# Minibinder substitutions against a TerD-like protein

The target is a TerD-like tellurite resistance protein from unclassified Caudoviricetes.

Target sequence: MIVLDLNKDAGIVLDLSKEDPSLETLKIKLDWNPHPVHGASLTDGFDLDIFAYVLNEQGKITSGSDVVFFNNKNFANGAIVLPKDNRTGEGDDDEELLITTSKIPADKKSVAIYVTIHKATERGHHFGMVSGASLQFINADSGKIIAKYDLTANYSGNTAFFGGILSVENGKGKFQSNGEAADADPNQIAQLYV

Starting minibinder sequence: MDKENLSKEEKIEYYKDVFGDYAEEAIIIIKEMRKFMKENGIEDVKGENFKLNVKKSLELAKKYIKDYDKNPFIAFEVLRVMDILKDLN

Predicted complex (target, then binder):
């Protein structure tokens, strides 16, 4: 298992097929400490969302369907899936994204991965209040953890961060983390790519 | 659900499922988006006109959604729904 820092190791390109030659479906699992910071304004637990922006050769989205998130959970017939999580049956402390890079259409060259806090402004939440956040890269079939990217940067006052880019070439993926913070909602993020 | 064969009542339920409390505003925005597209000779919400359609959808969302700053993704959801339901209009 490779352990990296999402921000400090941003220059490292991880070739997922070299790290796990058996990889067919990648799971990107977002983990965080669900414990609220004690205080009246933080009585709700943190609800983190993954947003995936599927980019063409020009680094752009060209359809509303190119954004994978909790209201658009399936891209290109299962090439990218945000599994339906039955909140009543599964619990809500994990977020995950499944990517089968061999199924991604040839005109799509990369996937930008962002993490946001659901209803952050309304709830008074920001990433300075979140601890233990990480992105795990897992072989979805075997359960092997290929890599773990820890989030150790101070994101006080920010409601989003850029996890990184998964580049897709010949049905195979390479990931380069970023870890830059943003005070942006998912729509503002999407506008960067139109 | 097969969106191409939805009754009027089923369309209303689909809009409520996607847009929640803003379903009525979303319907208005979609109608104005269709008018805008027709007036500008735009046949598809996606593709080469996507940036222009995003700009217009954002304008309409800000006009019709009172709490827009708390629900900013509606403009993109409108375009996604329009693409899904294009054969019904």
């Amino acid at each position: 298992m490779i352990v990296l820092d999402l921000n400090k190791d941003a220059g490292i390109v991880l070739d997922l097929s070299k790290e796990d030659p058996s990889l067919e479906t990648l799971k990107i699992k977002l983990d965080w400490n669900p414990h609220p910071v004690h205080g009246a304004s933080l009585t709700d637990g943190f609800d983190l969302d993954i947003f995936a922006y599927v980019l063409n050769e020009q680094g752009k989205i060209t359809s509303g369907s190119d954004v994978v998130f909790f209201n658009n959970k399936n891209f290109a017939n299962g090439a990218i899936v945000l599994p339906k999580d039955n909140r009543t049956g599964e619990g809500d402390d994990d977020e995950e994204l499944l990517i089968t890079t061999s199924k991604i259409p040839a005109d799509k060259k990369s996937v930008a991965i962002y993490v946001t806090i659901h209803k952050a402004t309304e709830r008074g939440h920001h990433f300075g209040m979140v601890s233990g956040a990480s992105l795990q890269f897992i072989n979805a079939d075997s359960g092997k953890i290929i890599a773990k990217y820890d989030l150790t940067a101070n994101y006080s006052g920010n409601t989003a961060f850029f996890g990184g880019i998964l580049s897709v070439e010949n049905g195979k993926g390479k990931f380069q983390s970023n870890g830059e913070a943003a005070d942006a909602d998912p729509n503002q993020i999407a506008q960067l790519y139109v | 659900m097969d969106k191409e064969n939805l009754s009027k009542e089923e369309k209303i339920e689909y809009y409520k499922d996607v847009f929640g409390d803003y379903a009525e505003e979303a319907i208005i925005i979609i109608k104005e988006m269709r008018k805008f597209m027709k007036e500008n000779g735009i046949e598809d919400v996606k593709g080469e006109n996507f940036k222009l359609n995003v700009k217009k959808s954002l304008e309409l969302a800000k006009k019709y959604i009172k709490d827009y700053d708390k629900n900013p993704f509606i403009a993109f959801e409108v375009l996604r729904v329009m693409d899904i339901l294009k054969d019904l209009n």

All structures and binding outcomes here are computed predictions, with no experimental measurement behind them.

## 1. F50K

The F50K mutant is far inferior to the starting design by the score. In helix 3 of the binder, Phe50 rests against the target's Ile61, Thr62, Ser63, Gly64 and Val194. With lysine there, the binder cannot be placed reliably, which suggests that this patch, flanked by nonpolar side chains, accommodates a charge poorly.

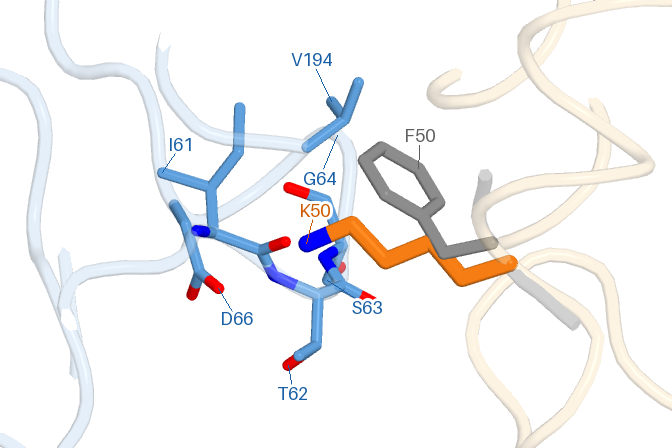
F50K laid onto the earlier pose, with the old side chain gray, the new one orange and target residues, including Ile61, Thr62 and Val194, blue. Each close-up shows one of several predicted models, with close polar atoms joined by dashes; the text goes by what most predictions agree on, which may be fewer bonds.

## 2. F50L

By the score, F50L is inferior to the starting design. Leucine keeps the target neighbors of Phe50 except Gly64. Elsewhere, binder Leu58 loses target Gln191, while binder Lys70 meets target Glu122. A smaller hydrophobic side chain seems to preserve the pose but fill the site less well than the ring.

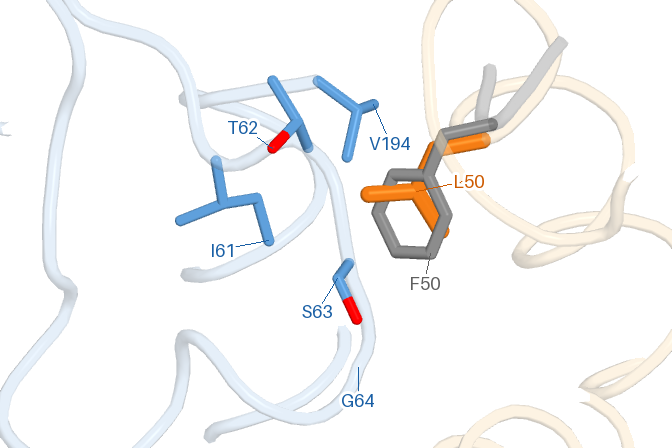
F50L beside target Ile61, Thr62, Ser63, Gly64 and Val194.

## 3. F73K

F73K scores about level with the starting design and is not adopted. Phe73, in a binder loop, lies against target Val67, Phe69, Pro186 and Asn187, whereas Lys73 only hydrogen-bonds to Asn187 through its backbone. Other contacts may compensate: binder Phe76 gains target Phe69 and Pro186, and binder Tyr68 hydrogen-bonds to target Asp185.

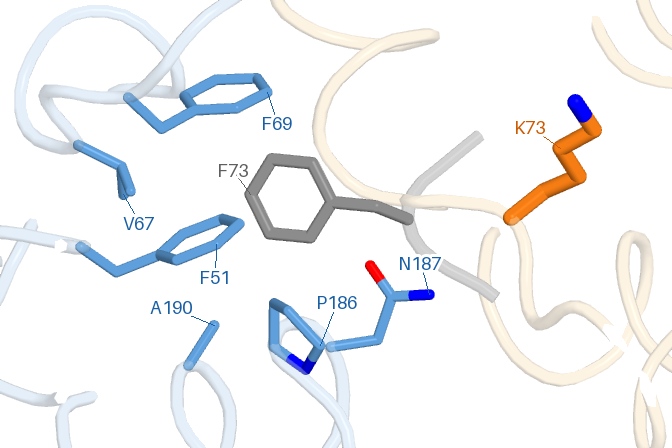
F73K near target Val67, Phe69, Pro186 and Asn187.

## 4. F50R

F50R yields a mutant far inferior by the score to the starting design. The packing of Phe50 against target Ile61 through Gly64 and Val194 gives way to an uncertain pose. Arginine, like lysine, is long and positively charged, and probably costly to bury here.

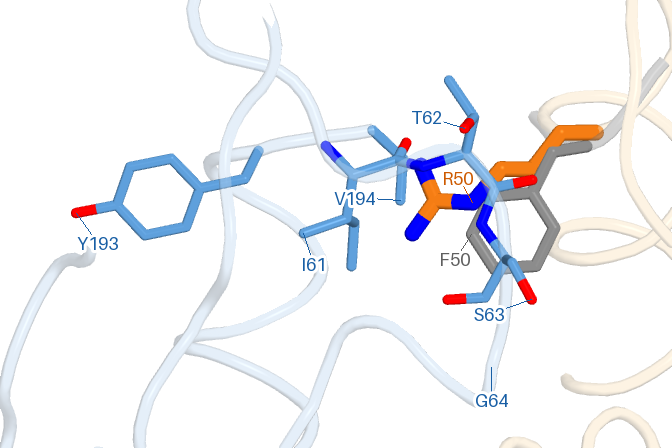
F50R overlaid on the earlier pose, with target Ile61 through Gly64, Tyr193 and Val194.

## 5. I74F

The I74F substitution is superior to the starting design by the score and is carried forward. Neither isoleucine nor phenylalanine at this binder loop position touches the target consistently, so the contacts do not explain the gain.

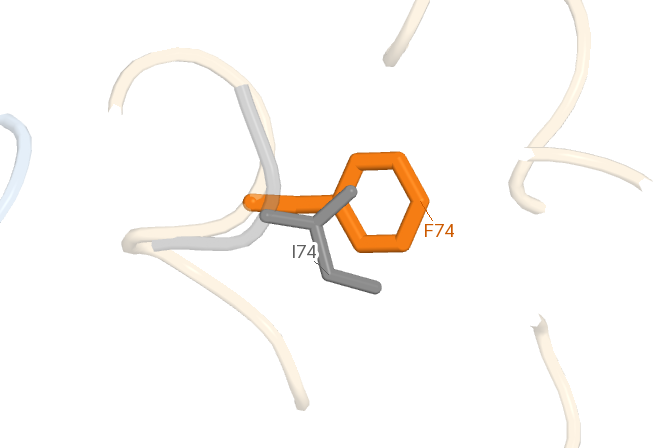
I74F, with no target residue near enough to be drawn.

## 6. L58K

Against the best design so far, which now carries I74F, L58K is inferior by the score. Leu58 in binder helix 3 leans on target Gln191, while lysine only grazes target Asn187. A branched nonpolar side chain may fit better against the methylene groups of the glutamine.

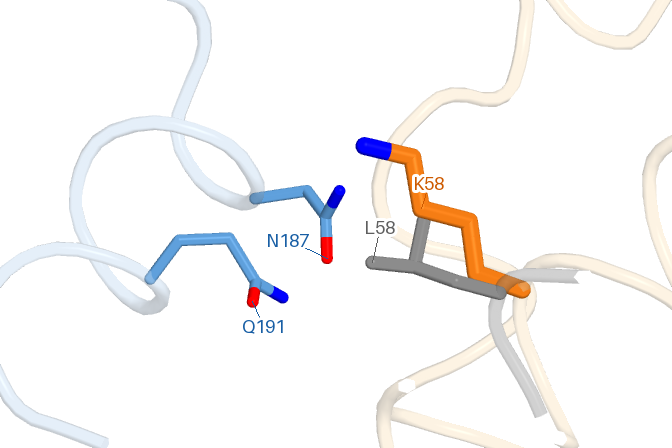
L58K with target Asn187 and Gln191.

## 7. E77Q

By the score, E77Q is far inferior to the best design so far. Glu77 in binder helix 4 contacts target Phe69 and Asn71 and hydrogen-bonds to the latter. Glutamine retains only a faint touch on Asn71. Since the two side chains are similar in size, the carboxylate, a stronger hydrogen-bond acceptor than the amide, probably matters.

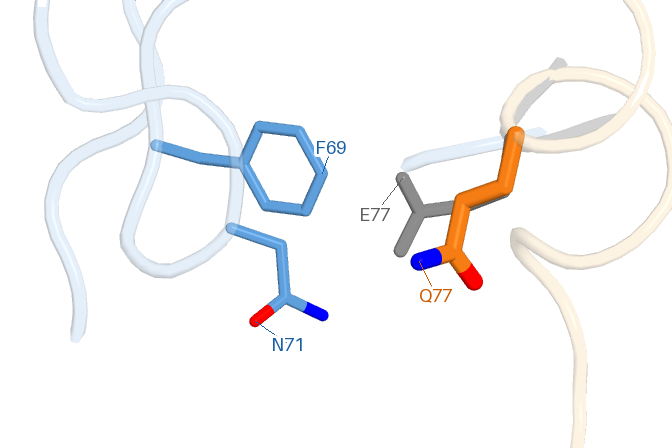
E77Q next to target Phe69 and Asn71.

## 8. F73S

The score rates F73S far inferior to the best design so far. Of the ring's target partners, Val67, Phe69, Pro186 and Asn187, serine keeps only Phe69. Binder Phe76 also trades target Val194 for Val67. Lysine was tolerated here, though before I74F, so this loop position may need a sizable side chain more than an aromatic one.

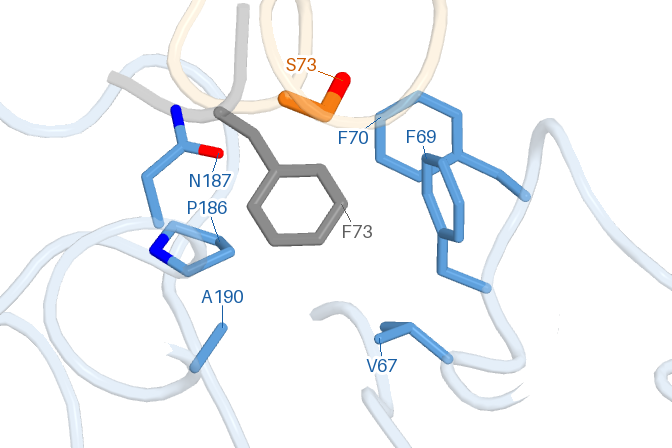
F73S among target Val67, Phe69, Pro186 and Asn187.

## 9. R80N

With R80N, the binder is inferior by the score to the best design so far. Arg80 in helix 4 touches target Gly64, Ser65 and Asn72 and hydrogen-bonds to the backbone of target Asn71. Asparagine keeps Gly64 and Ser65 and bonds to the Ser65 backbone instead, while binder Phe76 loses target Val194. The shorter side chain apparently lacks the reach to span the site.

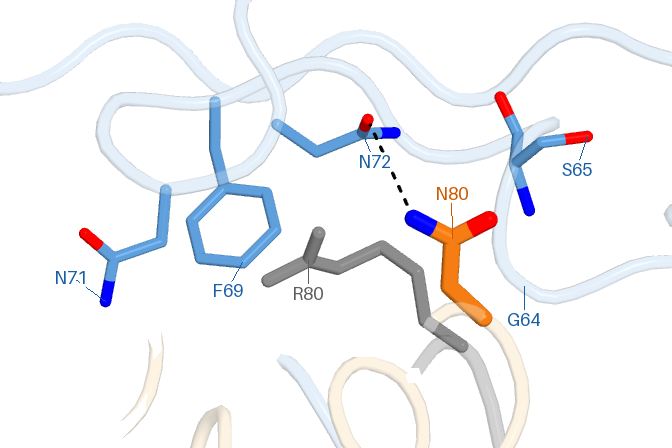
R80N with target Gly64, Ser65, Asn71 and Asn72.

## 10. A75W

A75W is superior by the score to the best design so far and is kept alongside I74F. Ala75 in binder helix 4 scarcely reaches target Asn187. Tryptophan spreads over target Asn187, Ala190, Gln191 and Val194, with a hydrogen bond from its own backbone to Asn187 and another to that residue's backbone.

The binder also shifts on the target. Its Phe74 now meets target Phe51 and Phe69, its Phe73 exchanges target Val67 and Phe69 for a backbone hydrogen bond to Asn187, and its Pro72 leaves target Asp185. The broad indole probably helps by covering surface that alanine cannot, although the rearrangement may also contribute.

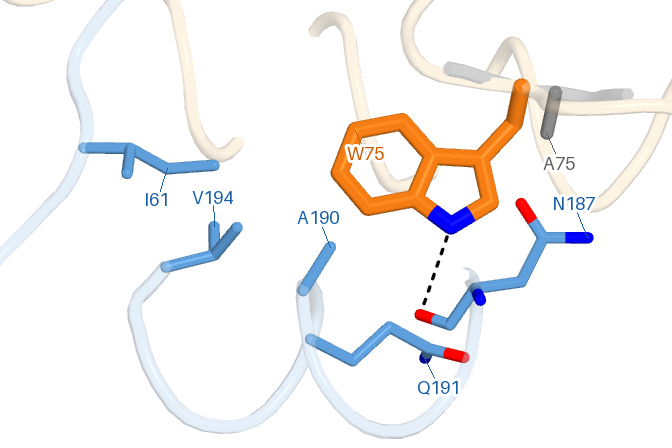
A75W beside target Ile61, Asn187, Ala190, Gln191 and Val194.

## 11. G47N

Compared with the best design so far, the G47N mutant is far inferior by the score. Gly47, in a binder loop, forms a backbone-to-backbone hydrogen bond with target Thr62, and with asparagine no dependable pose emerges. The close approach may require glycine's small size or backbone freedom.

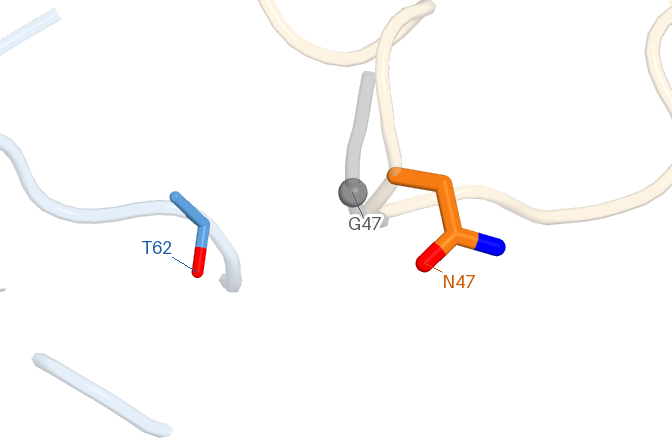
G47N superimposed on the earlier pose, next to target Thr62.

## 12. F74L

F74L is inferior to the best design so far by the score. In the shifted pose, binder Phe74 nestles among target Phe51, Phe69, Phe70 and Pro186, whereas leucine merely brushes target Asn187. This cluster of rings likely favors an aromatic partner.

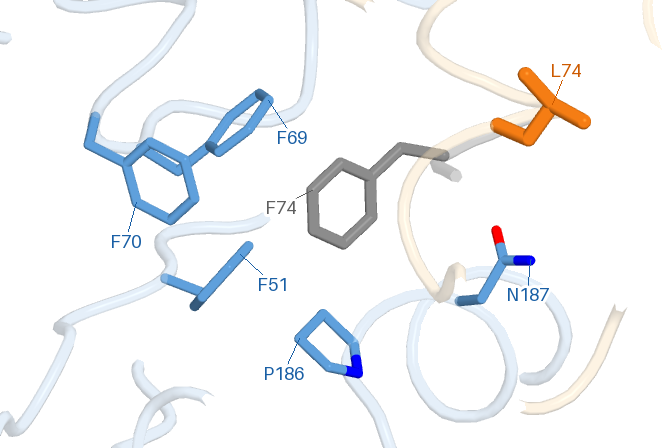
F74L with target Phe51, Phe69, Phe70, Pro186 and Asn187.

## 13. F50A

By the score, the F50A substitution is far inferior to the best design so far. Binder Phe50 covers target Ile61 through Gly64, and the alanine mutant has no trustworthy placement. Alanine adds no charge, so losing hydrophobic bulk appears sufficient to unsettle the modelled interface.

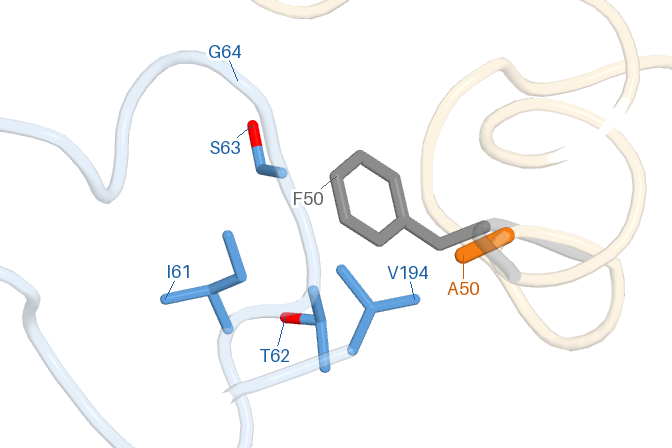
F50A laid onto the earlier pose, with target Ile61 through Gly64 and Val194.

## 14. F76M

F76M proves far inferior by the score to the best design so far. Phe76 in binder helix 4 contacts target Val67, Phe69, Pro186, Asn187 and Ala190, of which methionine keeps only Val67 and Phe69. Binder Phe73 gains target Phe51, Phe69 and Pro186 but loses its hydrogen bond to Asn187, and binder Phe74 loses target Phe51 and Phe69. The rigid ring may both bridge two target segments and keep the neighboring loop in place.

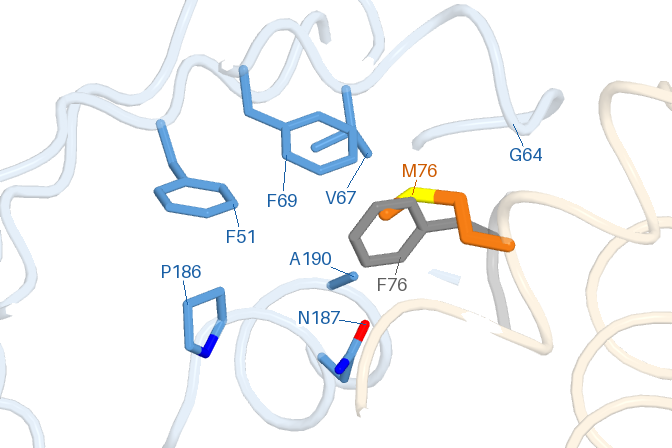
F76M among target Val67, Phe69, Pro186, Asn187 and Ala190.

## 15. L58I

The L58I mutant is superior by the score to the best design so far and is retained. Leucine and isoleucine at this helix 3 position both sit against target Gln191, so the contacts leave the difference unexplained.

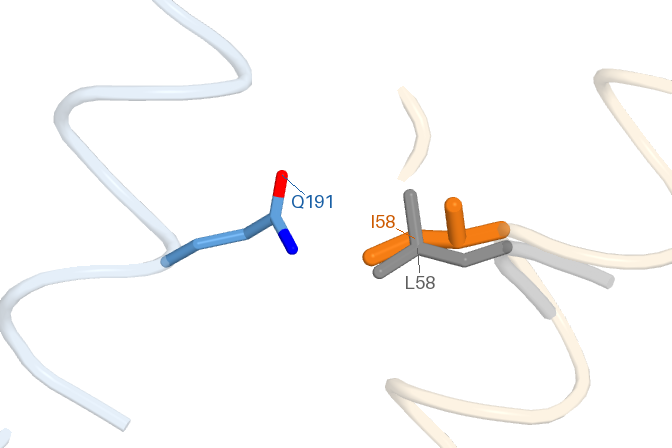
L58I next to target Gln191.

## The resulting design

The best design overall combines L58I, I74F and A75W. It is far superior to the starting design by the score, and its interface is predicted with confidence.

Final sequence: MDKENLSKEEKIEYYKDVFGDYAEEAIIIIKEMRKFMKENGIEDVKGENFKLNVKKSIELAKKYIKDYDKNPFFWFEVLRVMDILKDLN

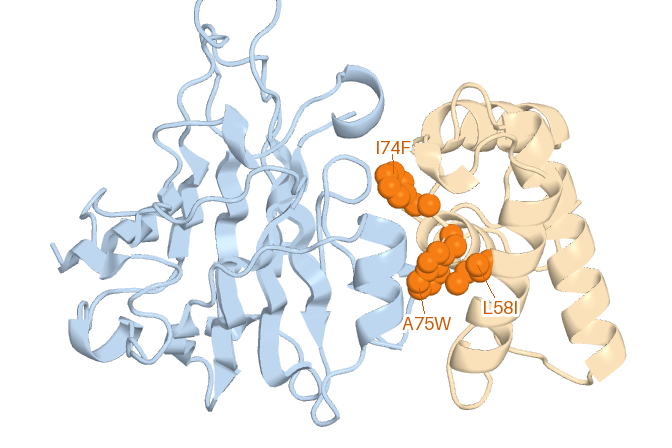
The final complex, with the target pale blue, the binder pale orange and the side chains that differ from the start as orange spheres.

## What the target wants from a binder

The predictions favor an interface built on aromatic side chains. Binder Phe50 covers the target stretch around Ile61, Phe74 joins the target's Phe51, Phe69 and Phe70, Trp75 lies along the target surface from Asn187 to Val194, and Phe76 links target Val67 and Phe69 to Ala190.

Around this core, they favor glycine at binder position 47, glutamate at 77 to hydrogen-bond with target Asn71, and the long arginine at 80 to reach target Asn72. Binder position 58 does best with a nonpolar residue against target Gln191, isoleucine ahead of leucine. Position 73 accepted lysine as well as phenylalanine in the starting design.

For predicted binding, the changes to avoid in the binder are positive charge at 50 or 58, small side chains at 50 or 73, nonaromatic replacements at 50, 74 or 76, and amides in place of Gly47, Glu77 or Arg80.